Designing a nanobody against a bacterial polymerase nucleotidyl transferase domain-containing protein

Target sequence: MNKNEVMQLLNSLSPDYARFGVKSIGLFGSMARDEARIDSDIDILVEFKDTPTFDSYMNLKFYLEDLLGRNVDLVEKETLHPSLCSNVESELIEIAALPTVFRRHIGK

Starting nanobody: EVQLVESGGGLVQTGDSLRLSCAASGSDITNASLAWFRQAPGKQRELVARVLSRGQLIYADFAKVRFTISRDTAKQTVYLQMSSLRPEDTAVYYCAVFRGPDYYWGQGTQVTVSS

The two are predicted to dock like this:
């Protein structure tokens, strides 16, 4: 599975992200750089509208893992160590059509 | 809805093997994604092993060699076979079922590994 295939699958979920409380979501890491091995984890950066519960975090993680058929390292933007922020941002490929991105107030 | 009951925990010695069971009722888990988690005292709950709805297996690094997740759809039961147990494996072990978008937990079973 390559970067383009991962992005196609992630985009197919655009209507569903709002019910998980997702504000923004994107691909980073070795998959985003086209350096992934066949068994690599998929690194996903997520920003939630509100602080997630353990259940809401795990629901999204499990949903993505079932879609992608692989382990997902789901990283919350708010918990990302500041020393890693620029590296992650430089390779981040965001889902461009998230409804919550276009209507930041509607997520209330 | 789905109810999960873990069993098979207990007090064991370092090096022992133990098999945990998780019986599911209230819904069919044949195509569900299944997982085992554990929580040691004072720590966050962490993934041990997961079987995805299509059958792919995911293991935490500490579990890859020593633990095996499996399911028996006829019995509606998921298993965790643990071998070469160590004191750091002491935790409450939780079974979980993901039936999107919902996620269901059991109450947990205590595993205690003495030196």

The target site comprises helical residues R19, F20, F54, D55, M58, N59, K61, F62, E65 and D66, and loop residues G69, R70 and N71. All structures and binding outcomes here are computed, not measured.

Numbering is sequential along each chain. Residues belong to the nanobody unless marked as the target's. Each step modifies the parent sequence, the best design so far.

1. Problem: The starting nanobody has no reliable pose, so its contacts are unknown. What does R54N/G100Y, in CDR2 and CDR3, do?

Solution: The pair is predicted to stabilize the complex and becomes the parent. Y100 hydrogen-bonds to target D16 and R19 and packs against target R19, F20 and Y63, while N54 grazes target G69. Either substitution could be responsible.

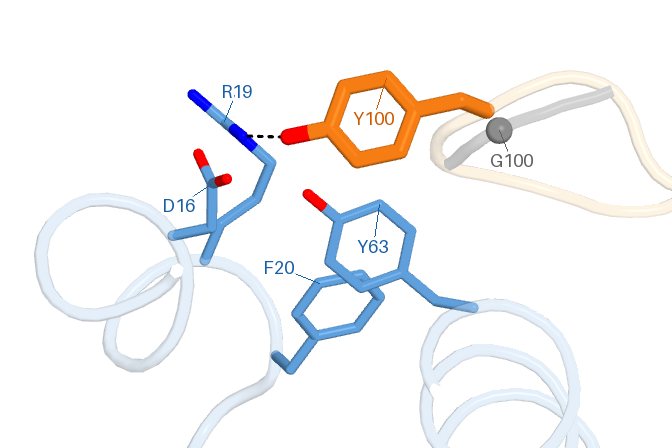
G100Y with target D16, R19, F20 and Y63, showing old side chains in gray, new in orange and target residues in blue. Throughout, dashed lines are the polar contacts of just the one model drawn; a bond that most other predictions lack is treated as absent in the text.

2. Problem: In CDR2, R50 forms salt bridges with target E65 and D66, and both packs on target F62 and hydrogen-bonds to its backbone. L52 lies against target E65, G69 and R70. How does R50G/L52I fare?

Solution: It is predicted to destabilize the complex greatly. No reliable pose remains, plausibly because glycine cannot replace arginine's charge and reach, though I52 may contribute.

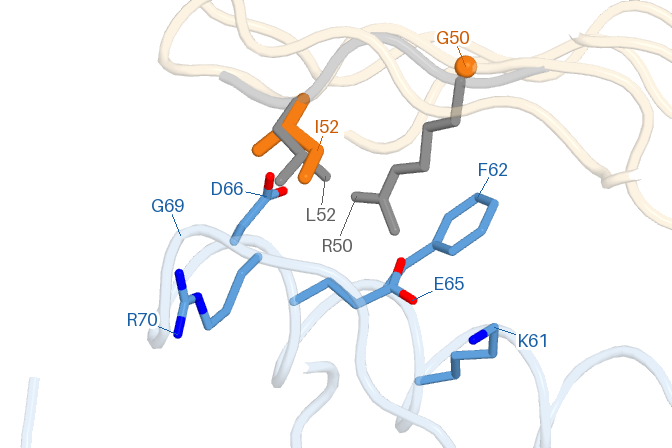
R50G/L52I overlaid on the parent's pose, with target F62, E65, D66, G69 and R70.

3. Problem: Q56 in CDR2 brushes target G69 and R70, Y100 holds its step 1 contacts, and Y103 in CDR3 contacts target D55, M58, N59 and F62. What follows from Q56N/Y100G/Y103S?

Solution: Stabilization is predicted, and all three substitutions carry forward. N56 hydrogen-bonds to the target G69 backbone and S103 to target N59, while G100 makes little contact. Smaller residues may let the loops settle differently; evidently neither tyrosine is essential.

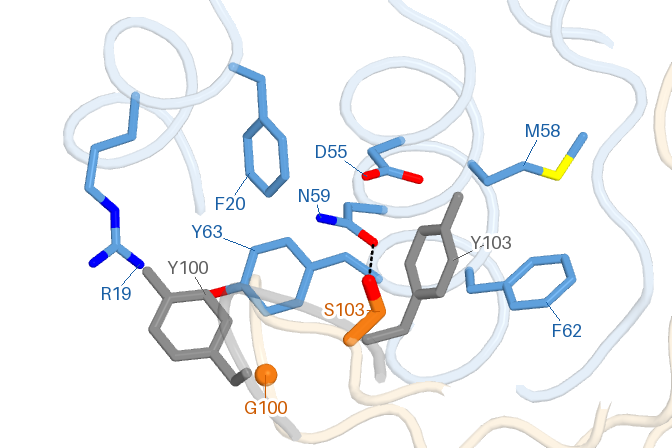
Y100G/Y103S with target R19, F20, D55, M58, N59, F62 and Y63.

4. Problem: S33 in CDR1 hydrogen-bonds to target D66. What is the effect of S33A?

Solution: The model predicts strong destabilization. A33 hardly reaches target D66, and S103 loses its bond to target N59. Alanine probably gives up the hydroxyl without offering enough packing in return.

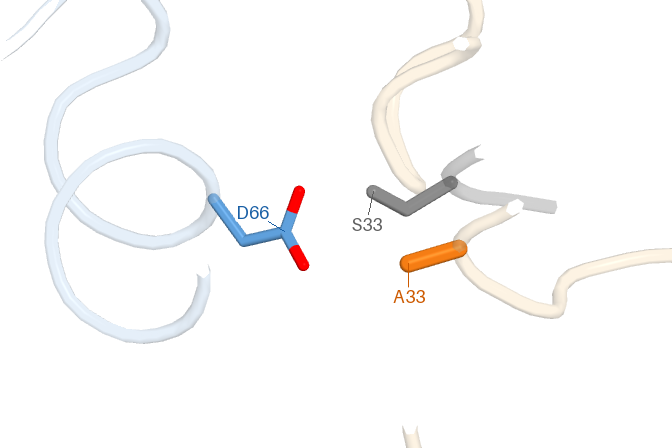
S33A with target D66.

5. Problem: R50 packs on target F62 and pairs with target E65 and D66. What happens with R50F?

Solution: The complex is predicted to be far less stable, with no dependable pose. A ring could pack against target F62, but cannot complement the two carboxylates, a likely reason.

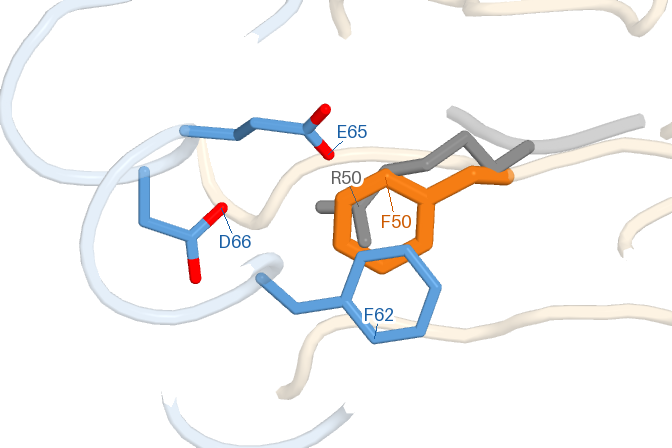
R50F with target F62, E65 and D66.

6. Problem: N54 hydrogen-bonds to the backbone of target G69. How does N54D compare?

Solution: It is predicted to destabilize the complex. D54 only skims target G69, and L52 leaves target R70. Aspartate lacks the amide donor and may be repelled by the acidic helix nearby.

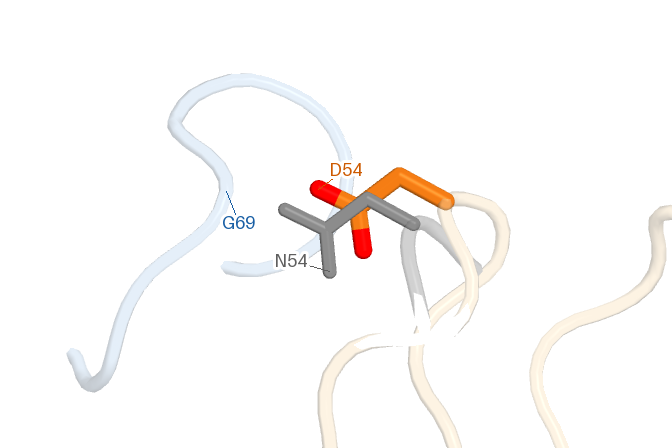
N54D with target G69.

7. Problem: S33 bonds to target D66, and R50 contacts target F62, E65 and D66. What does S33P/R50N do?

Solution: Predicted stability falls. P33 packs on target D66, while N50 keeps target F62 and hydrogen-bonds to target E65. Neutral contacts may only partly replace the salt bridges, though proline's share is unknown.

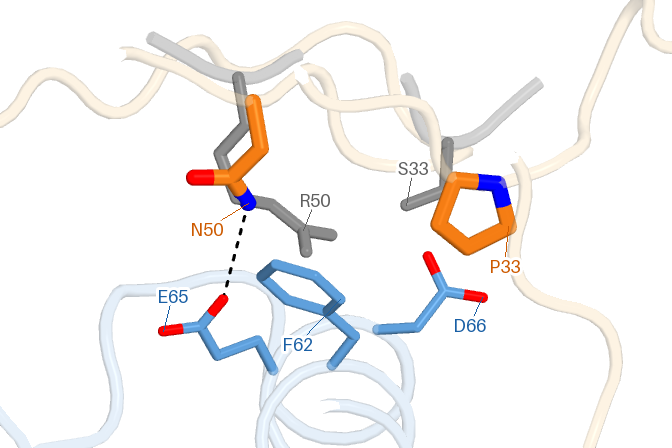
S33P/R50N with target F62, E65 and D66.

8. Problem: F98 in CDR3 packs against target F62. What comes of F98R?

Solution: Severe destabilization is predicted, and the pose becomes uncertain. The substitution probably trades aromatic packing for a charge that is costly to bury.

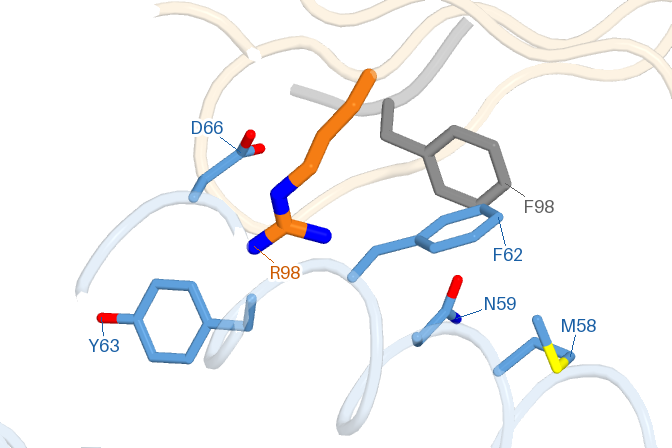
F98R with target M58, N59, F62, Y63 and D66.

9. Problem: D28 in CDR1 has no consistent contact with the target. What does D28T do?

Solution: It is predicted to destabilize the complex. T28 also stays clear of the target, so contacts do not explain the result.

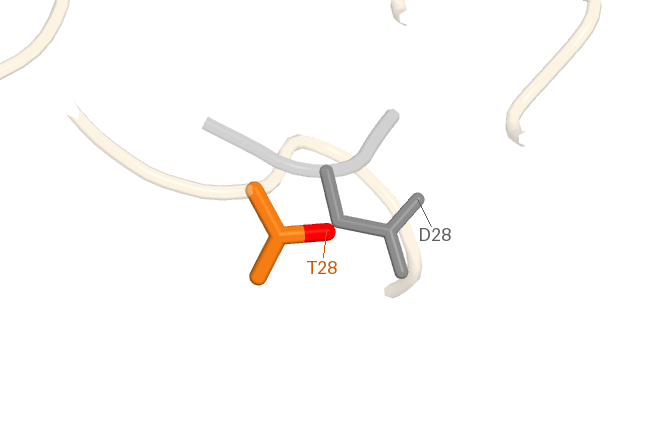
D28T, with no target residue near enough to draw.

10. Problem: In CDR2, L52 rests on target G69 and R70, and I58 on target N71. How does L52F/I58S fare?

Solution: Predicted stability is essentially unchanged, and the parent stays. F52 packs on target E65, S58 loses contact, and residues 53, 54 and 56 lose hydrogen bonds. New packing by A35 on target F62 and F98 on target M58 may compensate.

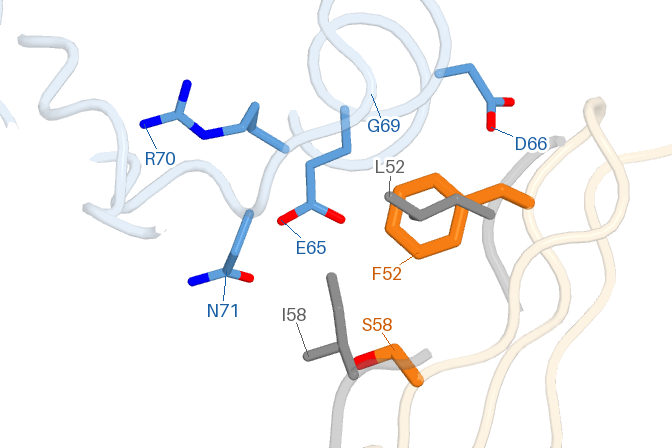
L52F/I58S with target E65, D66, G69, R70 and N71.

11. Problem: I58 touches target N71, and F98 target F62. What results from I58V/F98G?

Solution: A large loss of stability is predicted, without a settled pose. Given step 8, removing the ring is the likelier cause, although V58 is not tested alone.

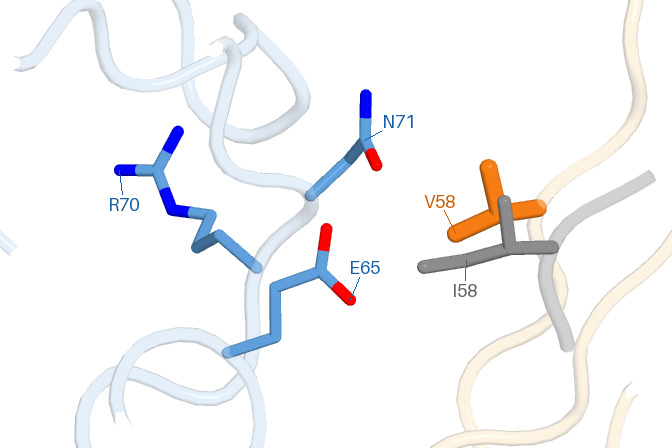
I58V with target E65, R70 and N71.

12. Problem: S33 and S103 hydrogen-bond to target D66 and N59, respectively, and I58 packs on target N71. What does S33F/I58L/S103D do?

Solution: Together they are predicted to destabilize the complex sharply. No reliable pose emerges. F33 may be too bulky, or D103 may repel target D55; the effects cannot be separated.

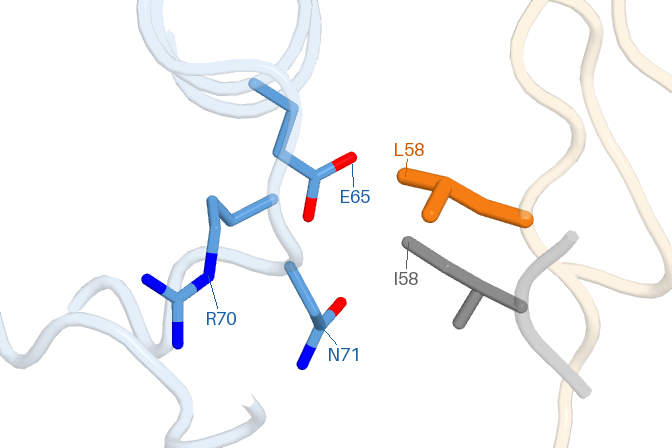
I58L with target E65, R70 and N71.

13. Problem: L52 packs on target G69 and R70, and F98 on target F62. How does L52T/F98G compare?

Solution: Again the prediction is a much less stable complex with an unresolved pose. Every variant lacking F98 behaves this way, suggesting that its ring anchors the interface.

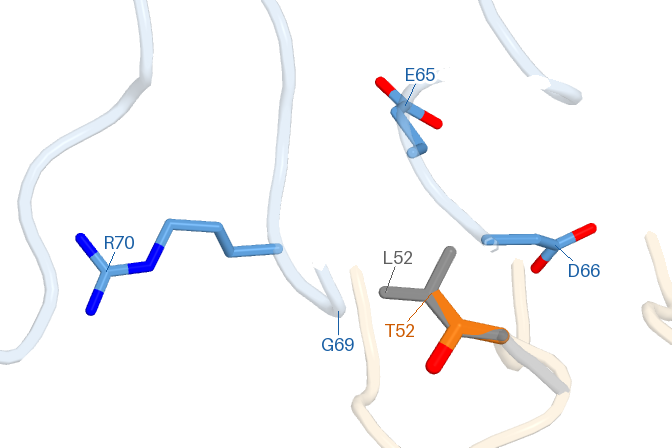
L52T overlaid on the parent's pose, with target E65, D66, G69 and R70.

14. Problem: S33 hydrogen-bonds to target D66. What is the effect of S33I?

Solution: This substitution is predicted to stabilize the complex and joins the parent. I33 packs on target F62 and D66, and A35 also reaches target F62. R50 swaps its salt bridge with target D66 for a hydrogen bond to target N71, nearing the like-charged target K61. Isoleucine apparently supplies the packing that alanine cannot, outweighing the lost hydroxyl.

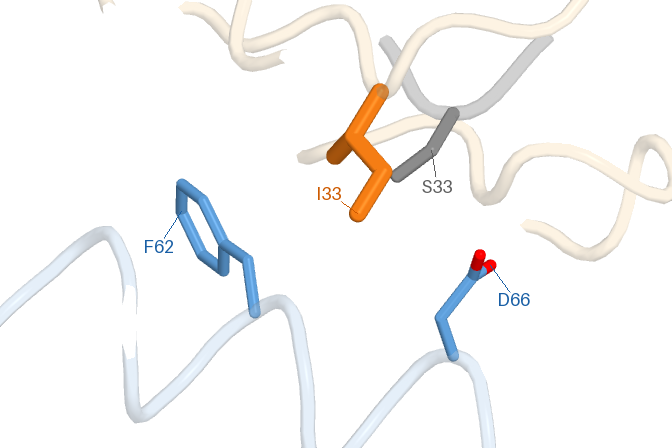
S33I with target F62 and D66.

15. Problem: I33 packs on target F62 and D66, and I58 on target R70 and N71, while L57 in CDR2 makes no lasting contact. What does I33S/L57A/I58F do?

Solution: Predicted stability drops steeply. S33 bonds to target D66 again, A57 stays clear, and F58 keeps isoleucine's partners. Undoing step 14 probably explains part of the drop; the CDR2 substitutions may add to it.

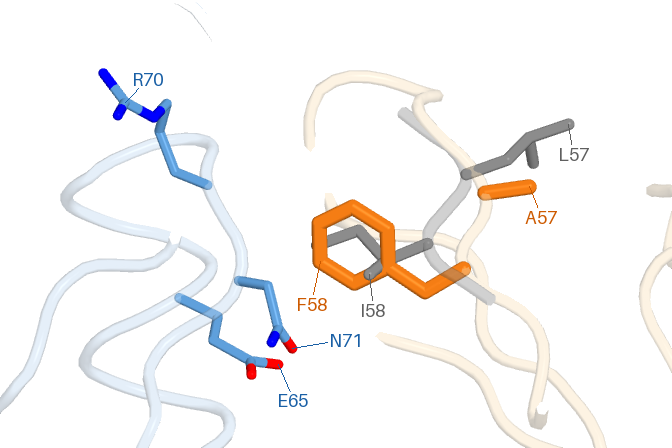
L57A/I58F with target E65, R70 and N71.

16. Problem: A35 in CDR1 packs on target F62, and G100 grazes target F20 and N59. What follows from A35L/G100A?

Solution: The pair is predicted to destabilize the complex substantially. L35 still touches target F62 and A100 meets target Y63, but F98 leaves target M58, and S103 and W105 lose hydrogen bonds to target D55. Added bulk at either position may displace CDR3.

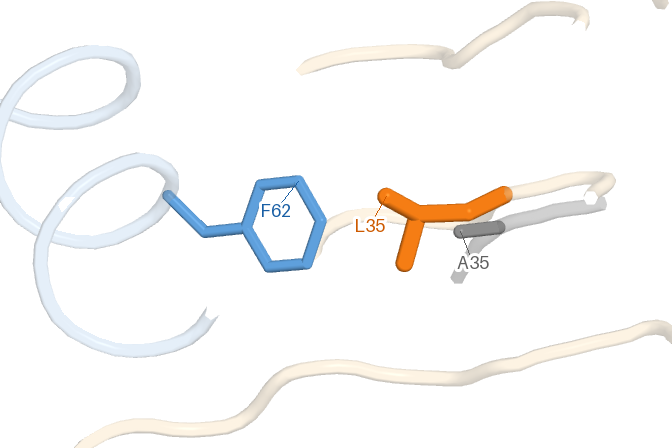
A35L with target F62.

17. Problem: I33 packs on target F62 and D66, while N54 and N56 lightly touch target D66 and G69, respectively. How does I33S/N54R/N56L fare?

Solution: The modelled complex is much less stable. S33 bonds to target D66, R54 bonds to the backbone of target D66 and L67, and L56 brushes target G69 and R70. These bonds seemingly cannot offset other losses, including the packing of I33 and L47 on target F62.

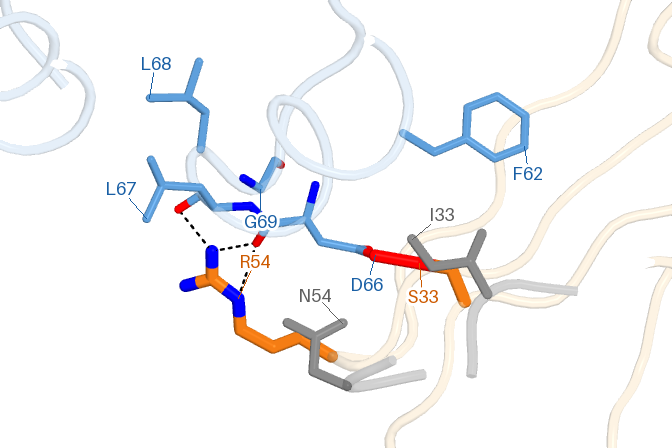
I33S/N54R with target F62, D66, L67, L68 and G69.

18. Problem: I33 contacts target F62 and D66, and I58 target R70 and N71. What happens with I33S/I58L?

Solution: Destabilization is predicted. S33 regains its bond to target D66, but neither it nor A35 packs on target F62, and L58 retains only target N71. Reversing step 14 could account for this without any cost from leucine.

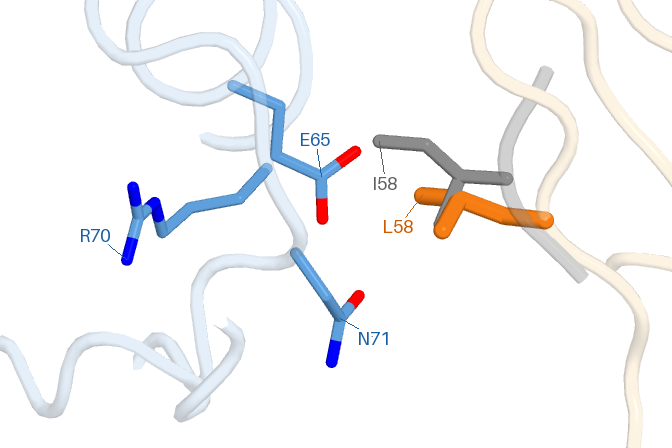
I58L with target E65, R70 and N71.

The best design is the step 14 sequence, carrying S33I/R54N/Q56N/Y103S. It has a confident modelled interface and is predicted to form a far more stable complex than the starting nanobody.

Final nanobody: EVQLVESGGGLVQTGDSLRLSCAASGSDITNAILAWFRQAPGKQRELVARVLSNGNLIYADFAKVRFTISRDTAKQTVYLQMSSLRPEDTAVYYCAVFRGPDSYWGQGTQVTVSS

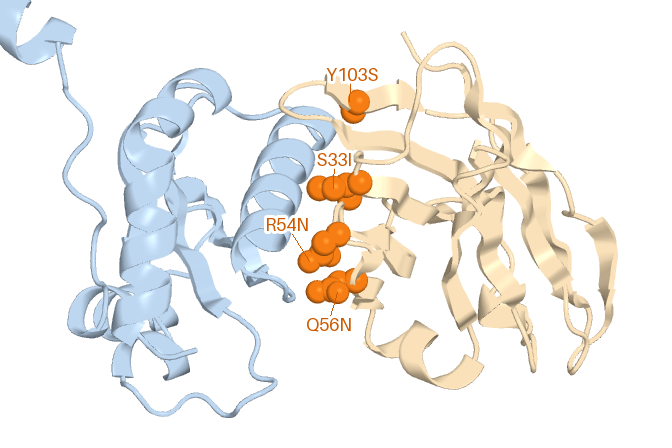
The final complex, with the target in pale blue, the nanobody in pale orange and side chains differing from the start as orange spheres.

The predictions favor nonpolar packing around target F62, from aromatic F98, branched I33, small A35 and framework F37 and L47. Beside this, framework F37, R45 and W105 cover target F54, and S103 and W105 hydrogen-bond to target D55. Along the acidic helix, they favor arginine at 50 for target E65, with S53 bonding to target D66. L52 and I58 meet the target's G69–N71 loop, though they appear more replaceable.

The predictions argue against losing F98 or R50, placing alanine at 33, introducing aspartate at 54, replacing D28 with threonine, and enlarging positions 35 and 100 together.